The starting design was a 123-residue nanobody set against a RusA family crossover junction endodeoxyribonuclease from Paenibacillaceae, with CDR2 on a target helix and CDR3 along the target's first strand.

Target sequence: MTEIYRFTIPSRPRPKGRPRFGRNGRAYTPADTLKYEKLIRETAEASGVTPLESNDIHFAVNVYFRNKTHGDVDNYVKIAQDALNKVAYNDDKQIKHIEGHLYYDADERMEIVISA

Starting binder: EVQLLESGGGEVQPGGSLRLSCAASGFTTDRYASSWYRQAPGKQREWVSVIVTSGTTDYAESVKGRFTISRDNAKNTLYLQMSSLRAEDTAVYYCAKIVFSVFGGRITQERYWGQGTLVTVKP

Computed backbone of the complex, before any changes:
């Protein structure tokens, strides 16, 4: 596997949340989830990321938190994968290997590493 | 050579306001994000805010609603407008630029730091 992209979103990671229901019964996606997906996409685009043609993509996400108030690591992988669809690959079936790592650091950030 | 120079720090009463500035020079690419960090005495440097090329911003929970990051691209200057200041905001504030680089056929990032400007909120 050769590393192709490595870039960091320099803000506190947000996980992919399940749709929530308000007191009016309507389903909605949390605003923080939507904003962070946009931030991931825009950071990748500003970095020059373009869709990879490989069908054997290795997708790794490292998340850094100042304390233990975070969500589960797999939900950070999910938000990154969803945000990068049509940015780093055209079909998430191209991803054959997934890694998620969680660390503690006051410099809260999400690092994405894509290899093919 | 790349340089980042913060200014605008000083002493302020609780509830007061300050505007920090960060002048950038020597950068040869427009592919970057700009951020503010702070370091209180005896603590690790912590992330405060970011603005990316598109203009999208984000903030640490401790400063949301009180701080506003902005930039003036014509002046190559980053700003942090701070209001409703509290004693716990006392810190050295650093600006940073996160530059995207192509190296060996891959895209990576480098983070460049300013020297810092001290903000003291009196008890």
């Amino acid at each position: 596997m050769t590393e192709i992209y490595r870039f960091t979103i320099p803000s506190r990671p947000r996980p992919k949340g399940r749709p929530r229901f308000g007191r009016n019964g309507r389903a909605y996606t949390p605003a923080d989830t939507l904003k962070y997906e946009k931030l991931i996409r825009e950071t990748a685009e500003a970095s020059g990321v373009t869709p990879l043609e490989s069908n054997d993509i290795h997708f790794a996400v490292n998340v850094y938190f100042r304390n233990k108030t975070h969500g589960d690591v797999d939900n950070y992988v999910k938000i990154a994968q969803d945000a990068l669809n049509k940015v780093a690959y055209n079909d998430d079936k191209q991803i054959k290997h997934i890694e998620g790592h969680l660390y503690y650091d006051a410099d809260e950030r999400m690092e994405i590493v894509i290899s093919a | 050579e790349v340089q980042l120079l913060e200014s605008g720090g000083g002493e302020v009463q609780p509830g007061g306001s300050l505007r920090l500035s960060c002048a950038a020079s020597g950068f040869t690419t427009d592919r970057y994000a700009s951020s503010w960090y702070r370091q209180a005495p005896g603590k690790q440097r912590e992330w405060v805010s970011v603005i990316v090329t598109s203009g999208t911003t984000d903030y640490a929970e401790s400063v949301k609603g009180r701080f506003t990051i902005s930039r003036d691209n014509a002046k190559n200057t980053l700003y942090l407008q701070m209001s409703s200041l509290r004693a716990e905001d006392t810190a050295v504030y650093y600006c940073a630029k996160i530059v995207f680089s192509v190296f060996g056929g891959r895209i990576t990032q480098e983070r460049y730091w300013g020297q810092g400007t001290l903000v003291t909120v009196k008890p």

Numbered sequentially along each chain, binder V52, S54 and T56 faced target L39 and E42, while binder F100 lay near the end of that helix. Binder I107 and Q109 followed the strand, and framework W47 covered target P10, S11 and R12. All structures and outcomes were computational predictions, with no assay behind them. Each variant was built from and compared with the template, the best design up to that point.

S54D merited a look because it sharply impaired predicted binding. The CDR2 serine had hydrogen-bonded to target E42, and the variant could not be placed reliably. Repulsion between two acids was a plausible cause.

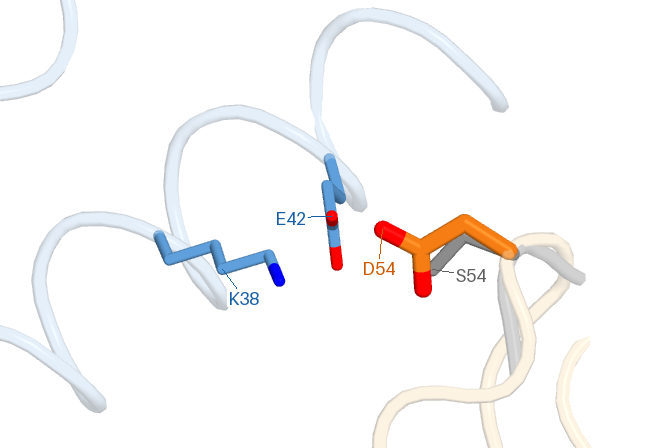
S54D laid onto the earlier pose near target K38 and E42, with the old side chain gray, the new one orange and target residues blue. These views use one predicted model apiece and draw its polar contacts as dashes; some don't hold up in repeat predictions, and the text doesn't count them.

S54R seemed to hurt modelled binding. Although arginine complemented the charge of target E42, no dependable pose emerged, suggesting that the site suited a small, neutral hydrogen-bond donor.

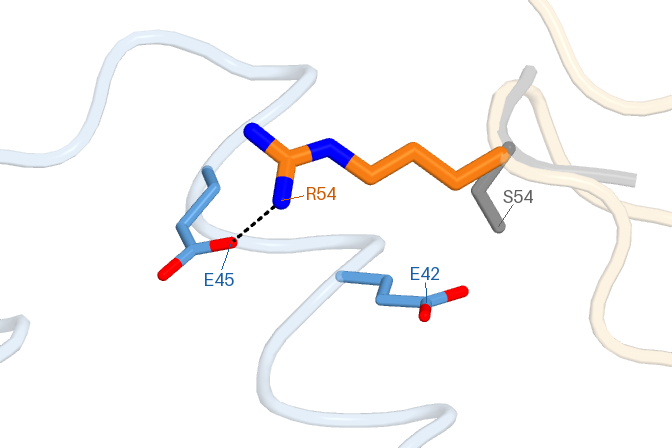
S54R beside target E42 and E45.

For R106L, predicted binding stayed about level. This CDR3 swap traded a salt bridge with target E3 and a like-charge approach to target R6 for packing against target E3 and I4. The effects may have cancelled, and arginine was retained.

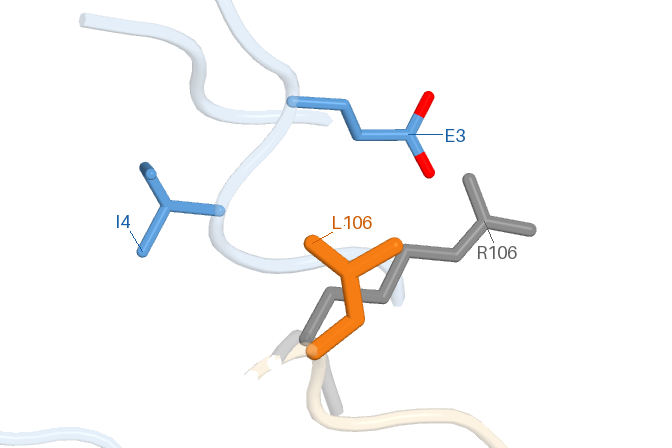
R106L with target E3 and I4.

The swap T56K was made, and the computed outcome was a large decline. The CDR2 threonine had rested on target L39 and hydrogen-bonded to target E42. Lysine, which left the pose uncertain, probably could not do both at such short range.

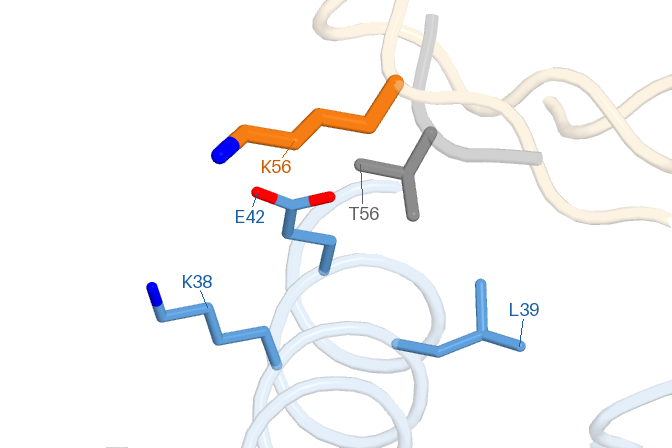
T56K near target K38, L39 and E42.

V52N was of interest because it greatly weakened predicted binding. The CDR2 valine had lain against target L39, and no convincing complex formed with asparagine, presumably because a polar amide suited that leucine poorly.

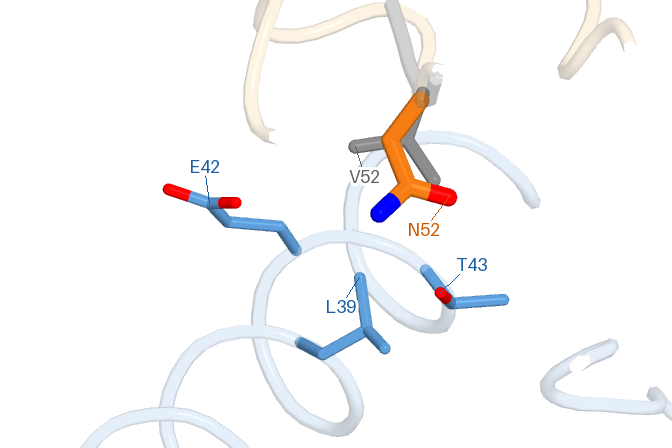
V52N overlaid on the earlier pose, with target L39, E42 and T43.

S34D appeared to help modelled binding greatly, and it entered the template. Neither residue at this CDR1 position made a steady target contact. Elsewhere, binder R31 gained a hydrogen bond to the backbone of target A46, binder W47 formed a backbone-to-backbone hydrogen bond with target A106, and binder I107 reached target V49. An indirect change in seating was possible, but local contacts did not explain the gain.

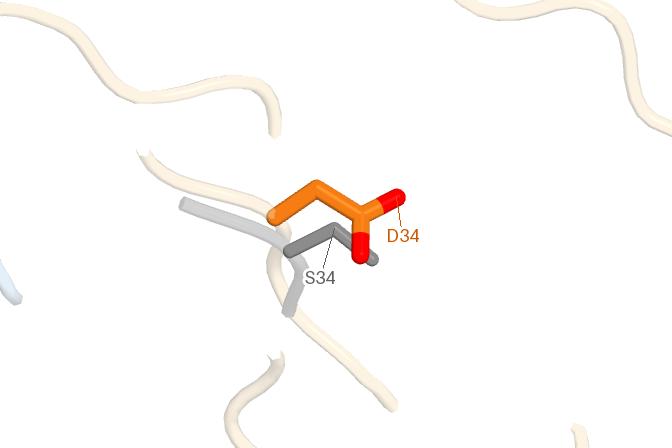
S34D, with no target residue close enough to draw.

With T56R, predicted binding went steeply downward. Threonine's contacts with target L39 and E42 gave way to an unresolved pose. As with lysine, a long cation seemed unable to exploit the nearby acid.

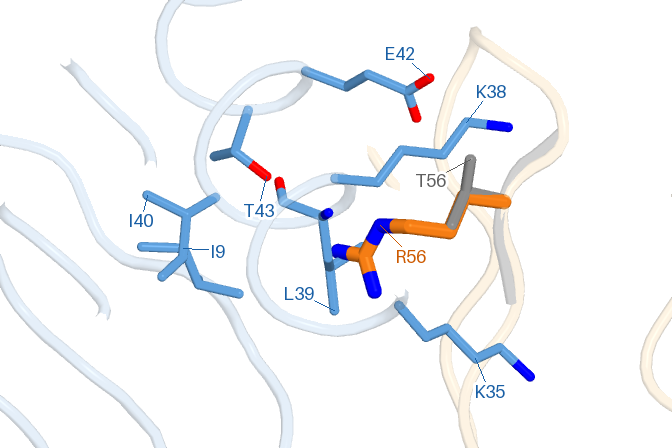
T56R overlaid on the earlier pose, among target residues including K38, L39 and E42.

T57D was introduced, and the computed result was a large decline. This CDR2 position kept its backbone hydrogen bond to target K35 and added a salt bridge with it, but binder E46 and W47 lost their contacts with target A106. The local attraction may have come at the expense of the framework's fit.

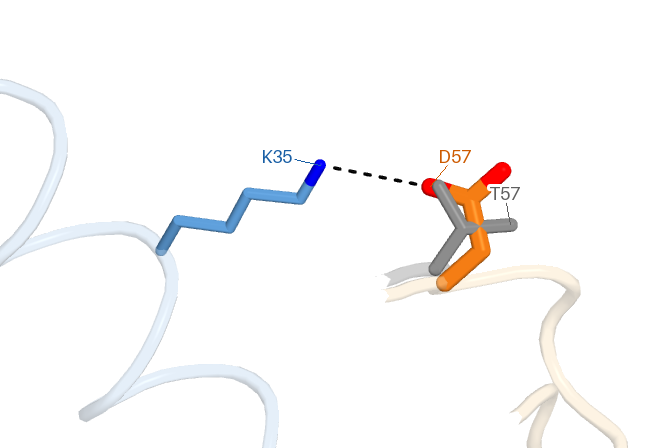
T57D beside target K35.

V52D deserved attention because it severely impaired predicted binding. With aspartate replacing the valine against target L39, the binder found no reliable placement. Together with V52N, this suggested a need for nonpolar surface here.

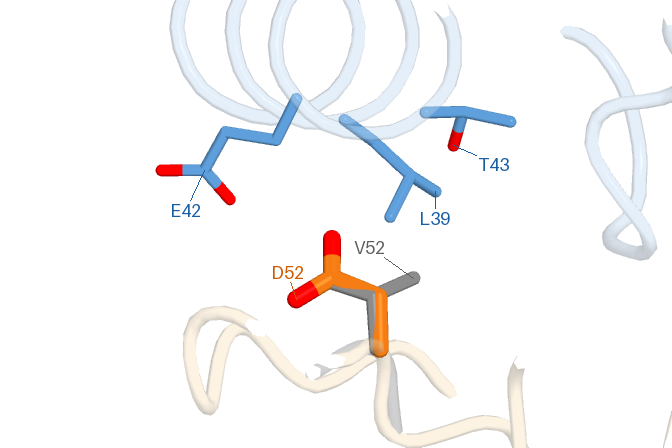
V52D laid onto the earlier pose, with target L39, E42 and T43.

T29S+Y32V+F103R+I107V seemed to help modelled binding substantially, and all four swaps were carried forward. In CDR1, V32 packed against target A46 and S47, whereas tyrosine had made no steady contact. In CDR3, V107 stayed on target Y5, gave up target S47 and V49, and formed a backbone hydrogen bond with target I4. Binder positions 29 and 103 had no lasting contact before or after. Binder Q109 gained a hydrogen bond to target S47, while binder R31 left target A46. No single swap could be credited.

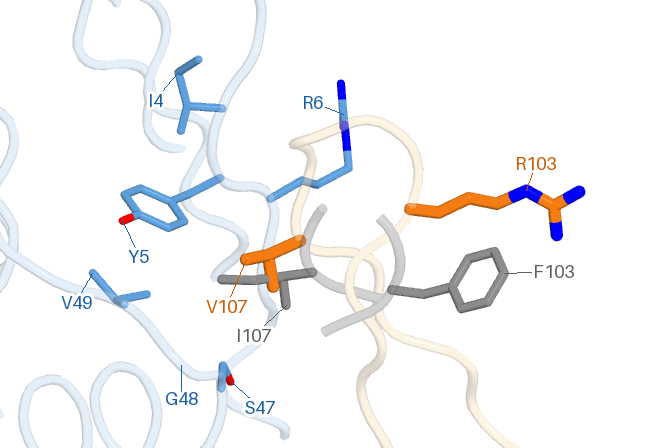
I107V and F103R, with target I4, Y5, R6, S47, G48 and V49.

For T56D, the direction of predicted binding was downward. Aspartate formed a salt bridge with target K38, but lost the packing on target L39 and put a negative charge beside target E42, formerly a hydrogen-bond partner. The new ion pair apparently did not cover those costs.

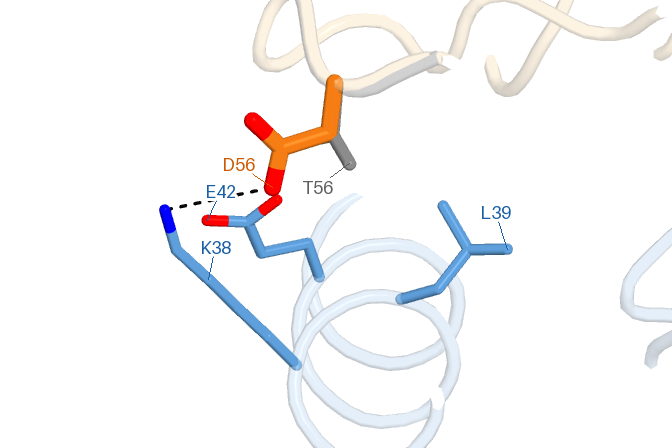
T56D with target K38, L39 and E42.

The binder received R111T, and computed binding fell sharply. The CDR3 arginine had formed a salt bridge with target D107, whereas threonine made no steady contact. The framework contacts with target A106 also disappeared, as did a salt bridge from binder D58 to target R14. Arginine's reach and charge seemed to outweigh its closeness to target R109.

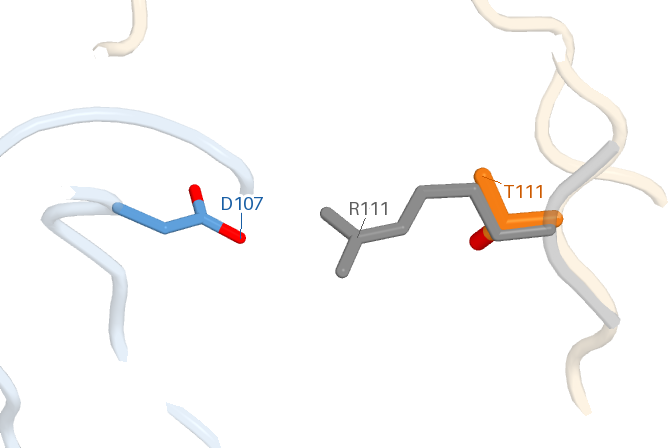
R111T near target D107.

V50E+I98M+F100N+V107I merited a look because it greatly impaired predicted binding. Binder V50 and I98 had both touched target P10, and binder F100 had covered target A46, S47 and G48. The variant had no trustworthy pose. Polar groups at nonpolar contacts were a likely cause, although the swaps were not separated here.

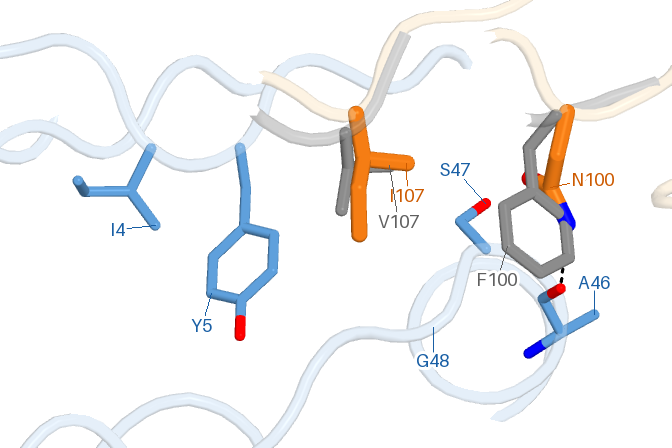
V107I and F100N, with target I4, Y5, A46, S47 and G48.

V107I alone seemed hardly to matter for modelled binding, and valine stayed. Isoleucine kept the contacts with target I4 and Y5, adding a backbone hydrogen bond with target R6 and packing on target G48. Either branched hydrophobe apparently served, so the large effects of both preceding combinations probably arose from their other swaps.

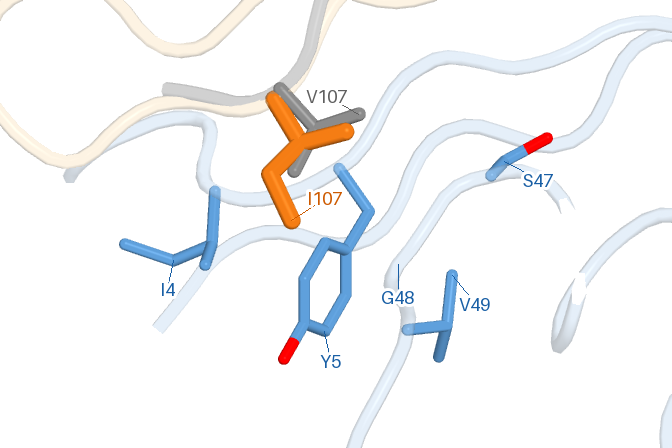
V107I with target I4, Y5, S47, G48 and V49.

With T56W, predicted binding moved far downward. Tryptophan spread over target K35, K38, L39 and E42 but lost the hydrogen bond to that glutamate, and the framework lost contacts with target A106 and R12. Its bulk may have shifted the binder. Basic, acidic and aromatic replacements had all fared worse than compact threonine.

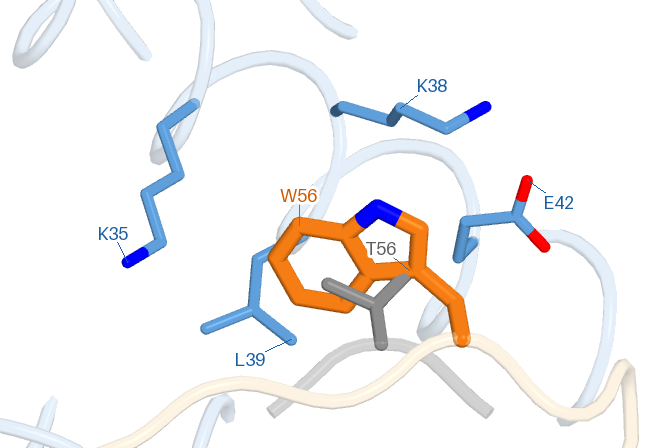
T56W against target K35, K38, L39 and E42.

D58S was made in CDR2, and the computed outcome was a large decline. Aspartate had hydrogen-bonded to target S11, paired with target R14 and touched target L39. Serine left the placement uncertain, perhaps for lack of both charge and reach.

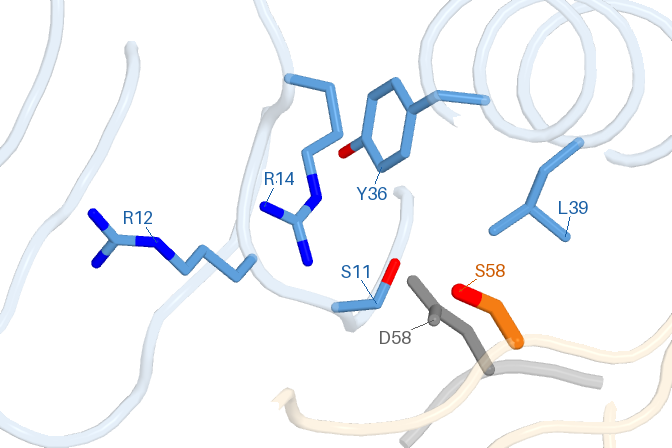
D58S with target S11, R12, R14, Y36 and L39.

A33V was of interest because it improved predicted binding, and it joined the template. The CDR1 alanine had only grazed target P10, whereas valine packed against it. Binder I98 also gained contact with target T8, although binder V32 and F100 drew back from target A46 and binder D58 lost its bridge to target R14. The added methyl groups plausibly filled a small gap beside the proline ring.

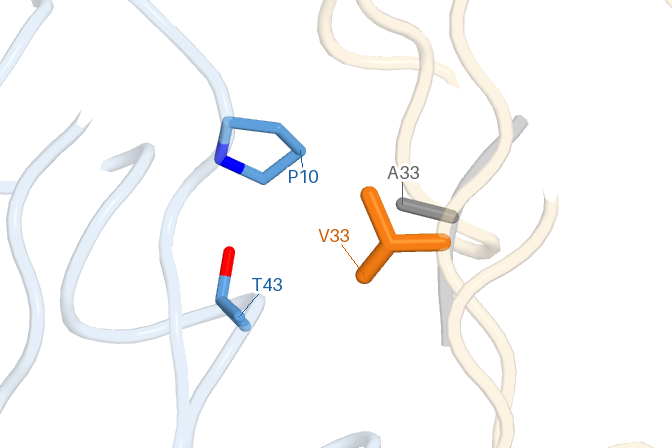
A33V near target P10 and T43.

V107Q appeared to hurt modelled binding severely. Glutamine still touched target Y5 and hydrogen-bonded to the backbone of target R6, but lost the backbone pairing with target I4 and R6 and the packing on target S47 and V49. Framework contacts with target A106 went too. Valine and isoleucine favor extended backbones, which may explain their better fit along this strand.

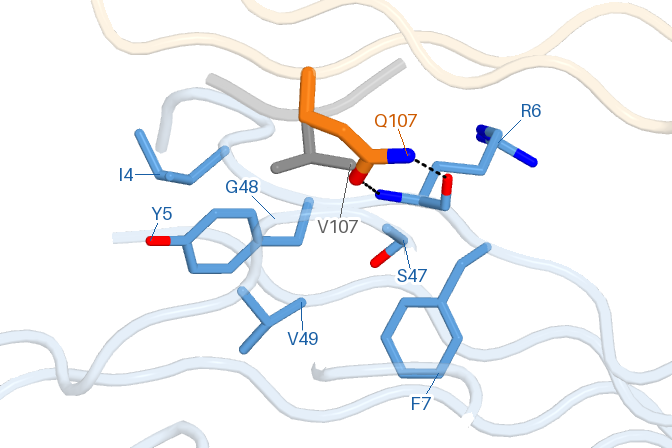
V107Q among target residues including I4, Y5, R6, S47 and V49.

For R31N+V32Y+V107I+R111T, predicted binding turned sharply downward. Binder N31 lacked arginine's hydrogen bond to the backbone of target A46, which binder Y32, like valine, only brushed. Binder I107 stayed on the strand, while binder T111 gave up the salt bridge with target D107, and framework contacts with target A106 were again lost. Given the earlier single swaps, R111T was the likeliest cause, though the CDR1 swaps may have contributed.

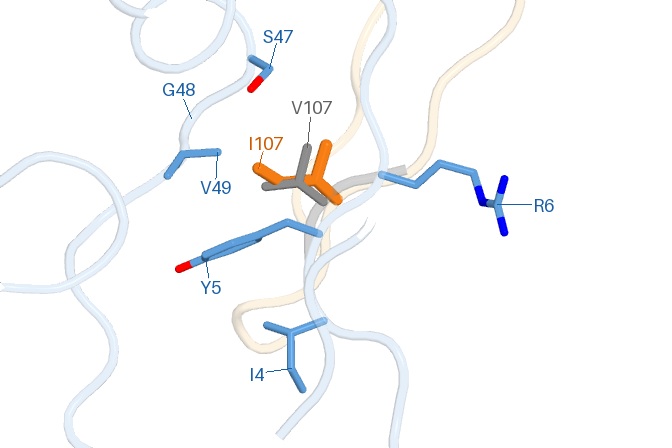
V107I from this combination, with target I4, Y5, R6, S47, G48 and V49.

The best design overall carried T29S+Y32V+A33V+S34D+F103R+I107V. It had a confidently modelled interface and was predicted to bind far better than the start.

Final binder: EVQLLESGGGEVQPGGSLRLSCAASGFTSDRVVDSWYRQAPGKQREWVSVIVTSGTTDYAESVKGRFTISRDNAKNTLYLQMSSLRAEDTAVYYCAKIVFSVRGGRVTQERYWGQGTLVTVKP

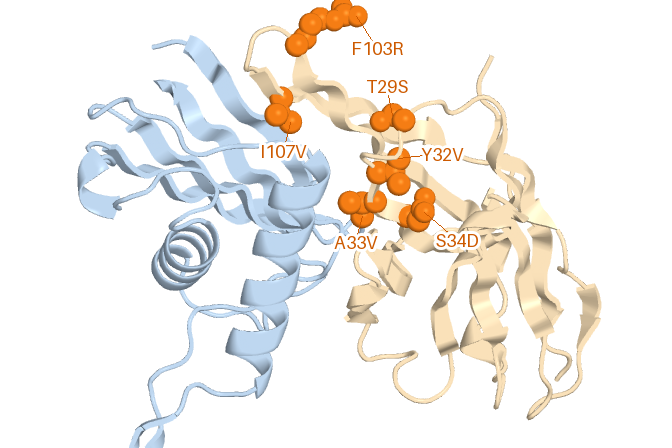
The final complex, with the target pale blue, the binder pale orange and side chains that differ from the start as orange spheres.

Against the target helix, the predictions favored compact binder side chains: nonpolar V52 on target L39, and the neutral hydroxyls of S54 and T56 at target E42. Binder V33, W47, V50 and I98 gave target P10 a hydrophobic surround, and binder F100 covered target F7, T43 and S47. Along the strand, valine or isoleucine at binder position 107 supported backbone pairing, with binder Q109 adding hydrogen bonds nearby. Charge was favored at binder R111, opposite target D107, at binder D58, which ended up between target S11 and K35, and, without direct contact, at binder D34. The predictions disfavored polar residues at binder position 52, glutamine at 107, charge or bulk at 54 and 56, and aspartate at 57. They also went against new local contacts that came with the loss of those between binder E46 and W47 and target A106.